The target was Peptidase S24/S26A/S26B/S26C domain-containing protein.

Target sequence: MLRIFSLHLWPEVSQHERMNKKIIPNEILFSEIRKIIASGKEAVFRVKGRSMLPFLKGDCDCVRLGPPTDIQVGDILLFESTPGHFILHRLVAIEGEIFVFMGDGNCYGREKCQRSHIIGKVNAVIRENGKEVDCNSASERWKARIWRWLLPVRRYLLAIRRRLYE

Starting nanobody, numbered sequentially along the chain: QVQLVESGGGLVQPGGSLRLSCAASGFSISNSYMGWYRQAPGKQRELVARFGGYGSTYYADSVKGRFTISGDNAKNTVYLQMNSLKPEDTAVYYCNADVPYEYYPGIYESYWGQGTQVTVSS

Structure prediction before any mutation:
Amino acid sequence: MLRIFSLHLWPEVSQHERMNKKIIPNEILFSEIRKIIASGKEAVFRVKGRSMLPFLKGDCDCVRLGPPTDIQVGDILLFESTPGHFILHRLVAIEGEIFVFMGDGNCYGREKCQRSHIIGKVNAVIRENGKEVDCNSASERWKARIWRWLLPVRRYLLAIRRRLYE
Amino acid sequence: QVQLVESGGGLVQPGGSLRLSCAASGFSISNSYMGWYRQAPGKQRELVARFGGYGSTYYADSVKGRFTISGDNAKNTVYLQMNSLKPEDTAVYYCNADVPYEYYPGIYESYWGQGTQVTVSS
Repeated sequence: MLRIFSLHLWPEVSQHERMNKKIIPNEILFSEIRKIIASGKEAVFRVKGRSMLPFLKGDCDCVRLGPPTDIQVGDILLFESTPGHFILHRLVAIEGEIFVFMGDGNCYGREKCQRSHIIGKVNAVIRENGKEVDCNSASERWKARIWRWLLPVRRYLLAIRRRLYE
Repeated sequence: QVQLVESGGGLVQPGGSLRLSCAASGFSISNSYMGWYRQAPGKQRELVARFGGYGSTYYADSVKGRFTISGDNAKNTVYLQMNSLKPEDTAVYYCNADVPYEYYPGIYESYWGQGTQVTVSS
């Protein structure tokens, strides 16, 4: 049986989480992430959902989230879109004081927020095998730019990817 | 208070060996993800080696077969054995710990050591 590398959250941490886990409202969970970031440290956690495919694989990848400094178009940011609703999406435009976001796995729809609602910036993605992808590298920024350029055909590209993982 | 203290760096000739140590306090390495990163002058910090789940390890391609990460839970210490050192391995080596955030174990808080210099030069 092939052993699949689990990034540092499985099995010891997963068992610990199950034994001690409570149902925690998102507001409380992200309040603690906010405290870690405010102290100048990075927080690591597993992402969920499919809205950041293909760059983030929900339930598989973790993100290394740091203070939201030197923000530029193409960054992946954690923000509060409305009270209690937290989103991790790519910054696609800055329109004056308004930051505009879109999930990499979405074909339409945007979210907007003010700078004060941005909680953190993804510095790295940690794959299940332990590989760390630097989100600030030129190659990763260029891949993200190409993906945004491919928006008109994105639905077909995501459908092909889905077949490869099903 | 979480602390990571690296030691064991130094000057070594090409082909030589060094063993780095990272002594951890304030948390248990057995519940955390420990790793070694390095940063050469003018370059970005890069992952060298990292513990994974199920006793697995990840190594950067540039160090596979030459470097070995290991841990001693009783001493709460992580090691990086570096063999067949090359001038390209010259860097400051940092210990990293992603430590479970006590009240919300799905979150890890990252900690970094001060670094230890490794210089490979004749």

All structures and effects on binding described here were computed predictions, not measurements.

## Design 1: R50Y

The substitution R50Y, in the binder's CDR2, produced a large predicted loss. R50 had lain close to target R64, so removing its positive charge might have relieved a repulsion. With tyrosine, however, the binder could not be placed reliably, leaving no contacts to explain the result. The starting sequence remained the working design.

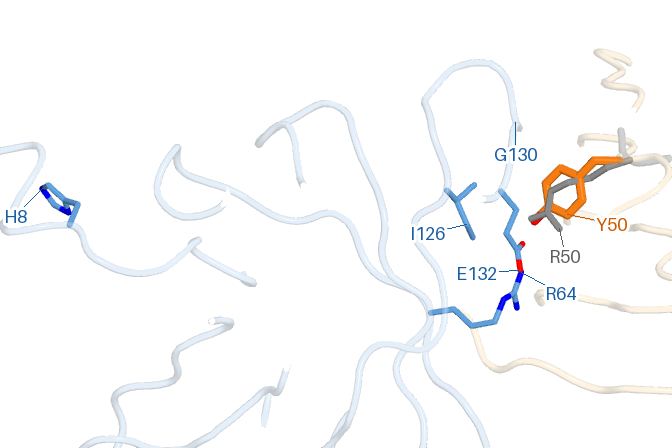
R50Y, with the old side chain in gray, the new one in orange, and target H8, R64, I126, G130 and E132 in blue. The close-ups each come from a single predicted structure, whose polar contacts are dashed; only those that persist from model to model count as bonds in the text.

## Design 2: R50L/S110D

A predicted loss followed R50L/S110D, in CDR2 and CDR3. S110 had made a backbone hydrogen bond with target E42 and a hydrogen bond to target R64. The binder now adopted a different pose, with L50 against target P25 and I28, and D110 in a salt bridge with target K22. These contacts apparently did not make up for the original arrangement, and neither substitution was kept.

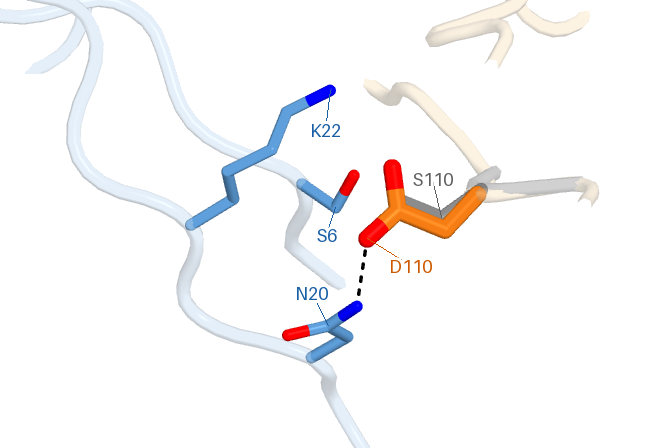
S110D with target S6, N20 and K22, the old binder laid onto the new pose.

## Design 3: I107M/E109M

In CDR3, I107M/E109M left predicted binding about the same. M107 retained isoleucine's contacts with target L29 and I33 and also reached E32, I36 and F45. M109 still lay against target I36 and K41 but could not form glutamate's salt bridge with K41. As the pose shifted, binder Y103 replaced Y104 against target E32. Broader packing may have offset the missing charge pair. The working design was unchanged.

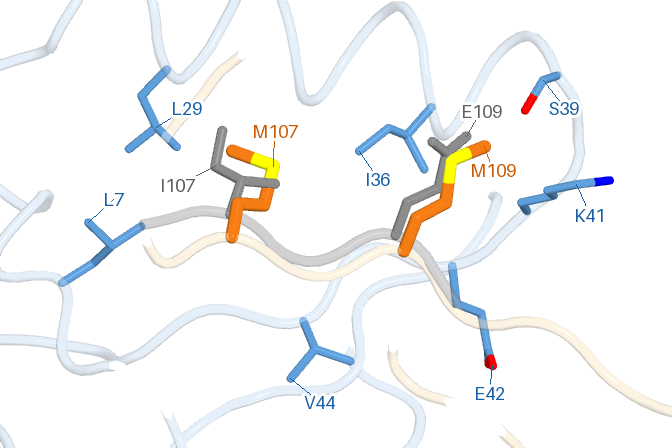
I107M/E109M among target residues including L29, I36, K41 and E42.

## Design 4: Y108R/Y111R

Replacing two CDR3 tyrosines, Y108R/Y111R, made no appreciable predicted difference. Y108 had rested against target H8, L9, V13 and V44. R108 met target W10 instead but preserved the backbone hydrogen bond to V44, an interaction that needs no aromatic ring. R111 stayed against target K41 despite their like charges. The pair was not carried forward.

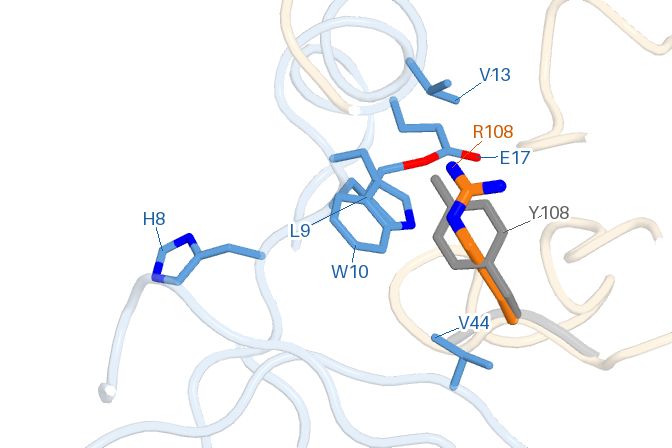
Y108R with target H8, L9, W10, V13, E17 and V44.

## Design 5: Y58M/Y108L

Y58M/Y108L was predicted to be roughly neutral and was not retained. In CDR2, methionine took over tyrosine's contacts with target G130 and K131. L108 gave up target H8, L9 and V13 but kept both its packing and its backbone bond with V44. Elsewhere, binder Y33 reached target I4, while binder Y104 left target E32. As in design 4, the backbone at 108 seemed to matter more than the ring.

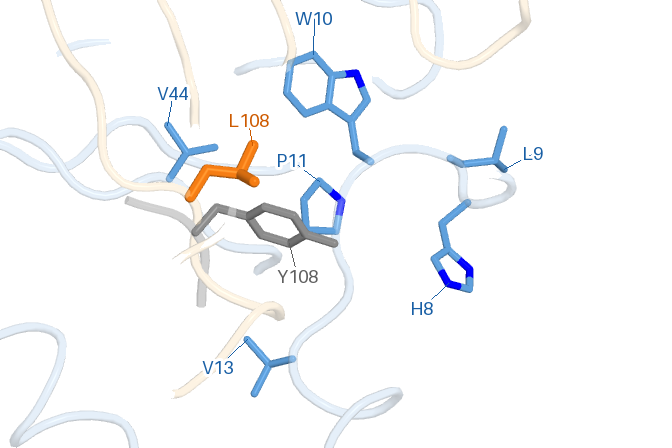
Y108L alongside target H8, L9, W10, P11, V13 and V44.

## Design 6: S30P/Y54N

S30P/Y54N, in CDR1 and CDR2, brought a predicted gain and became the working design. Position 30 had no persistent target contact before or after, and N54 lost tyrosine's contact with target P11 without finding another. The pose shifted, but these contacts did not explain the gain. Proline restricts the backbone and could have influenced loop shape, although neither substitution was tested alone.

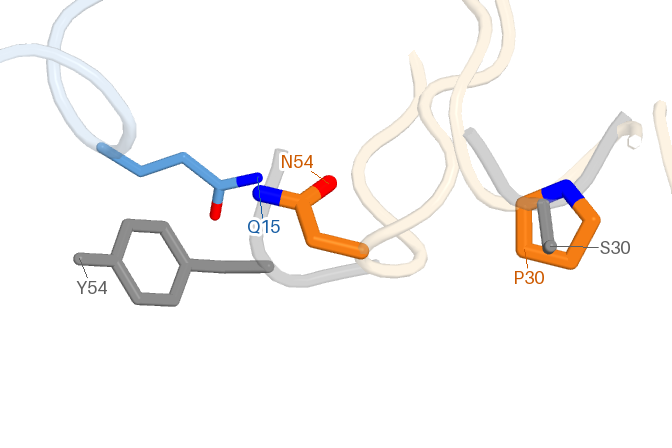
S30P/Y54N with target Q15, the old binder superimposed on the new pose.

## Design 7: Y108G/E109D

The CDR3 pair Y108G/E109D incurred a large predicted loss and was discarded. In the working design, Y108 now held only its backbone bond to target V44, while E109 lay against target I36 and formed a salt bridge with K41. No dependable pose emerged for the variant. Glycine may have loosened the backbone, and the shorter aspartate may have reached its partners poorly, but their effects could not be separated.

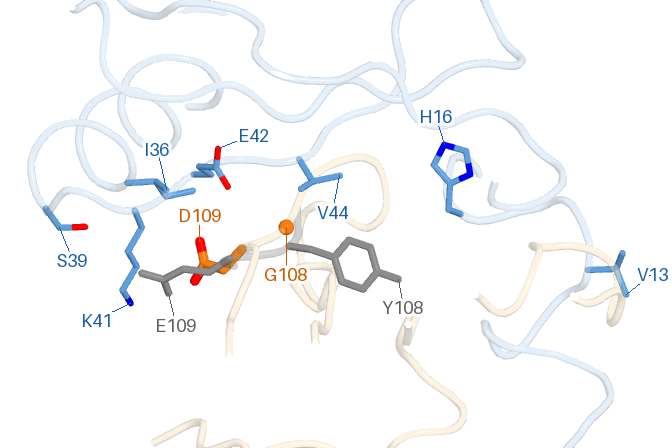
Y108G/E109D with target residues including I36, K41, E42 and V44.

## Design 8: Y58Q/Y111A

Y58Q/Y111A, in CDR2 and CDR3, resulted in a predicted loss. Q58 kept contact with target K131 and hydrogen-bonded to the backbone of E132, but no longer covered G130. A111 lost tyrosine's contact with target K41. In the shifted pose, binder E109 left target I36, although binder Y104 gained target L29. The new interactions perhaps failed to repay the packing lost with the smaller side chains, and both tyrosines stayed.

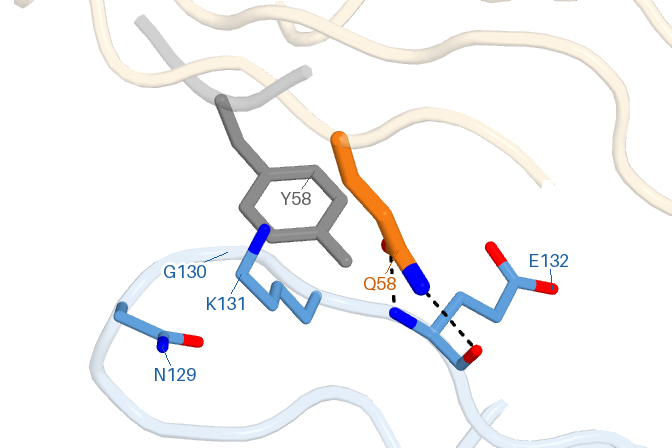
Y58Q beside target N129, G130, K131 and E132.

## Design 9: D98Y

The single CDR3 substitution D98Y yielded a predicted gain. Aspartate had formed a salt bridge with target R64. Tyrosine instead lay against V44, R64 and I126 on the target's strands and hydrogen-bonded to R64 and E132. A ring tipped with a hydroxyl plausibly suited this mixed nonpolar and charged patch better than a short carboxylate.

The pose also adjusted. Binder Y104 gained contact with target L29, and binder Y111 a hydrogen bond to target K41. Binder I107 and E109 stopped packing against target I33 and K41, respectively, and binder S110 lost its bond to target R64. D98Y joined S30P/Y54N in the working design.

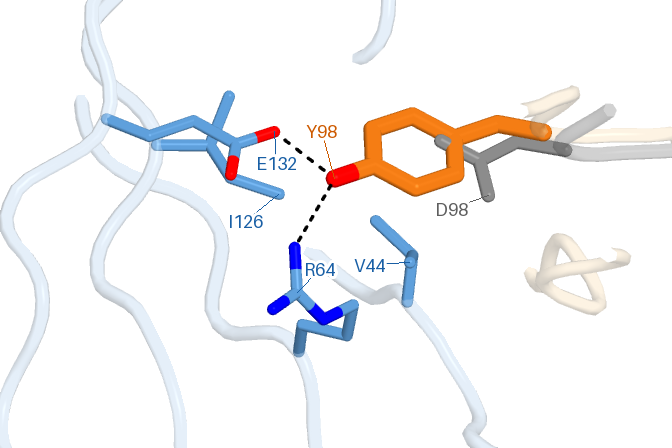
D98Y among target V44, R64, I126 and E132.

## Design 10: N54D/Y104L

With N54D/Y104L came a predicted gain, and both substitutions were carried forward. In CDR2, D54 only grazed target H8, where asparagine had lacked a lasting partner. In CDR3, L104 kept tyrosine's contacts with I28, L29 and E32 on the target helix and added target I24, which binder P105 also reached as the pose shifted. Leucine may have fitted this largely aliphatic surface more closely, though a contribution from D54 could not be excluded.

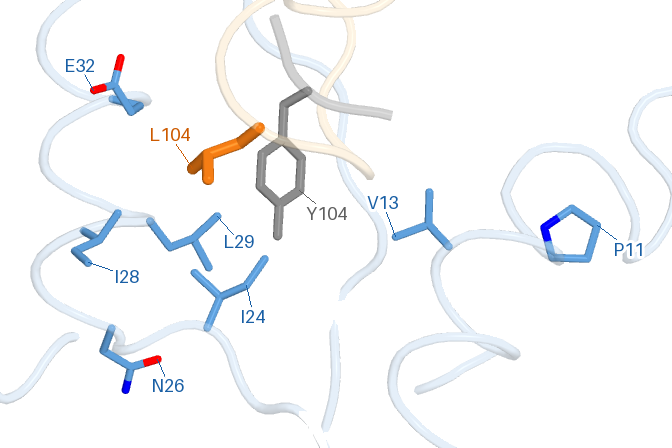
Y104L with target residues including I24, I28, L29 and E32.

## Design 11: I107M/Y108K

I107M/Y108K, in CDR3, led to a predicted loss and was set aside. M107 exchanged isoleucine's contact with target L29 for I33, I36 and F45, while K108 preserved the backbone bond to target V44. The pose shifted, and binder L104 lost target I28. Methionine at 107 and a positive charge at 108 had each been tolerated in earlier pairs, so the loss may have reflected this combination or its fit to the updated interface.

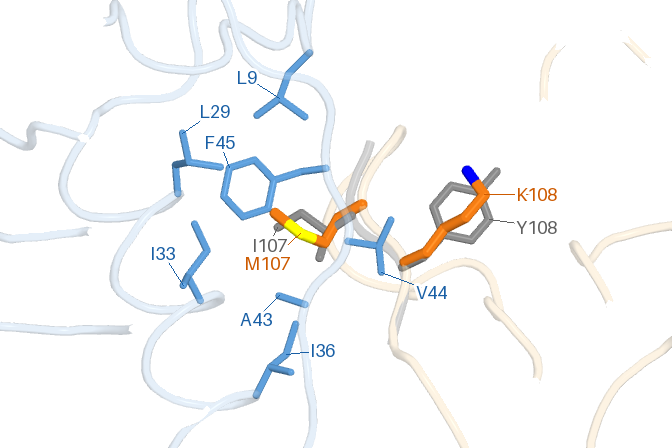
I107M/Y108K near target L29, I33, I36, V44 and F45.

## Design 12: I107T/Y108G

At the same positions, I107T/Y108G caused a large predicted loss. Where isoleucine had packed against target L29, the smaller, polar threonine only brushed L29, I33, V44 and F45. G108 still made the backbone bond to target V44. Binder Y101 lost its packing and hydrogen bond with target E32, while binder R50 and G53 gained bonds to target G130 and E128, respectively.

The V44 bond alone was evidently insufficient. Both designs containing G108 fared very poorly, consistent with excess loop flexibility, although neither isolated the glycine. The working design stood.

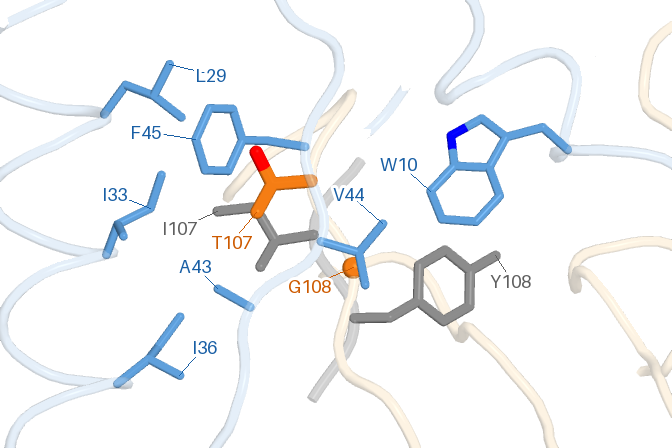
I107T/Y108G with target residues including L29, I33, V44 and F45.

## Design 13: R50H/S56M

A large predicted loss accompanied the CDR2 pair R50H/S56M. By this stage, R50 lay against target F5 and formed a salt bridge with E132. Histidine, shorter and mostly neutral, touched target E132 and bonded to the backbone of G130, but supplied neither the salt bridge nor the F5 contact. M56 lost serine's marginal contacts with target I4 and F5. Removing arginine was a plausible cause, though not isolated here, and neither substitution was adopted.

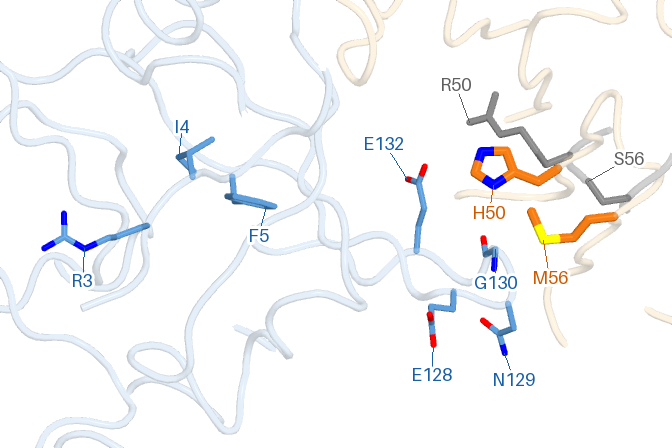
R50H/S56M with target residues including I4, F5, G130 and E132.

## Design 14: S56F/T57L

Predicted binding was essentially unchanged by S56F/T57L in CDR2. F56 traded serine's faint contacts with target I4 and F5 for packing against L9, N129 and G130. L57 made no sustained contact, where threonine had skimmed target R3. The contacts did not reveal why the added packing brought no net benefit, and the pair was left out.

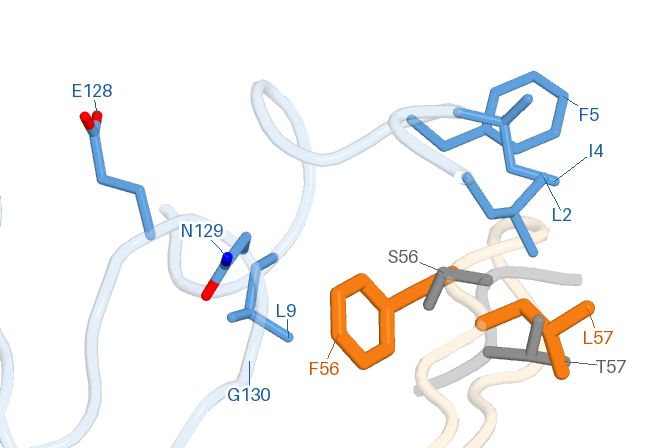
S56F/T57L among target residues including I4, F5, L9, N129 and G130.

## Design 15: R50G

Removing the CDR2 side chain with R50G gave a predicted loss, so arginine stayed. Glycine forfeited the packing against target F5 and the salt bridge with E132, and replaced neither. This single substitution supported a role for arginine's reach and charge, in keeping with the predicted losses in every other design that replaced it.

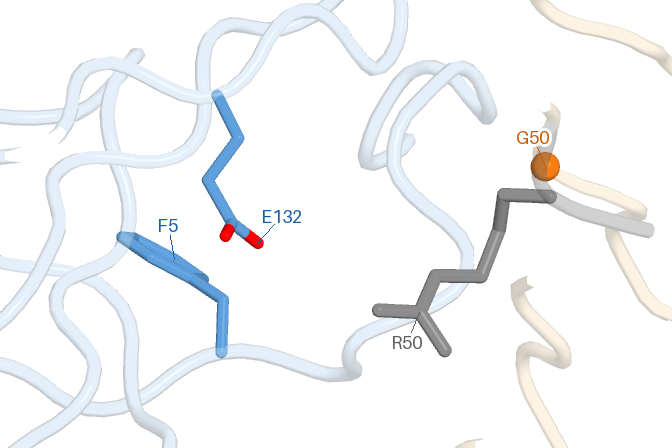
R50G with target F5 and E132.

## What the predictions favored

The best design overall was design 10, which carried S30P/Y54D/D98Y/Y104L relative to the start. It showed a large predicted gain over the starting nanobody and a confidently modelled interface.

Final sequence: QVQLVESGGGLVQPGGSLRLSCAASGFSIPNSYMGWYRQAPGKQRELVARFGGDGSTYYADSVKGRFTISGDNAKNTVYLQMNSLKPEDTAVYYCNAYVPYEYLPGIYESYWGQGTQVTVSS

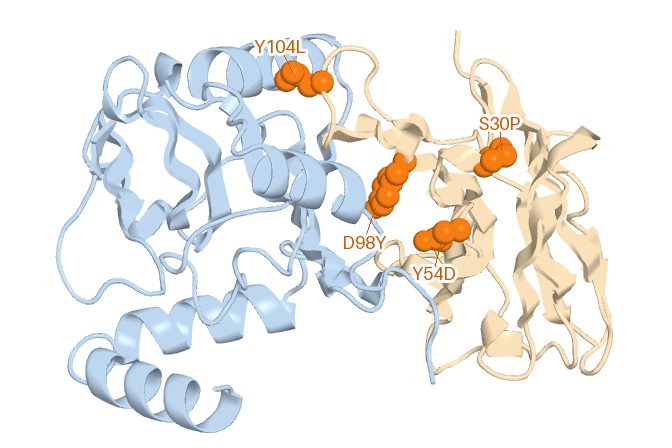
The whole final complex, with the target in pale blue, the binder in pale orange, and side chains that differ from the start as orange spheres.

CDR3 carried much of the modelled interface. The clearest preference was for tyrosine over aspartate at binder position 98, combining packing against target V44, R64 and I126 with hydrogen bonds to R64 and E132. Along the target helix and nearby I24, the favored design presented nonpolar L104, P105 and I107, with Y101 bonding to target E32. The binder backbone at 108 and 110 paired with target V44 and E42, while acidic E109 and aromatic Y111 engaged target K41.

Outside CDR3, the predictions favored arginine at 50, within reach of target F5 and E132. Binder Y33 covered target F5 and L9, and binder Y58 covered target G130 and K131. From the framework, Y37 and L47 met target E132, Q44 bonded to target N136, and W112 bonded to target E42. Binder P30 and D54 arrived with predicted gains but had no clear contact role.

The predictions argued against replacing R50 and, on the evidence of paired substitutions only, against glycine at 108, M107 together with K108, and shrinking Y58 and Y111 together. Extra contacts from larger side chains at 56 or 107 brought no predicted gain in the pairs tried. What the predictions favored was a CDR3 that kept its backbone pairing with the target strand, set aliphatic side chains against the helix, and placed a tyrosine where nonpolar and charged target residues met.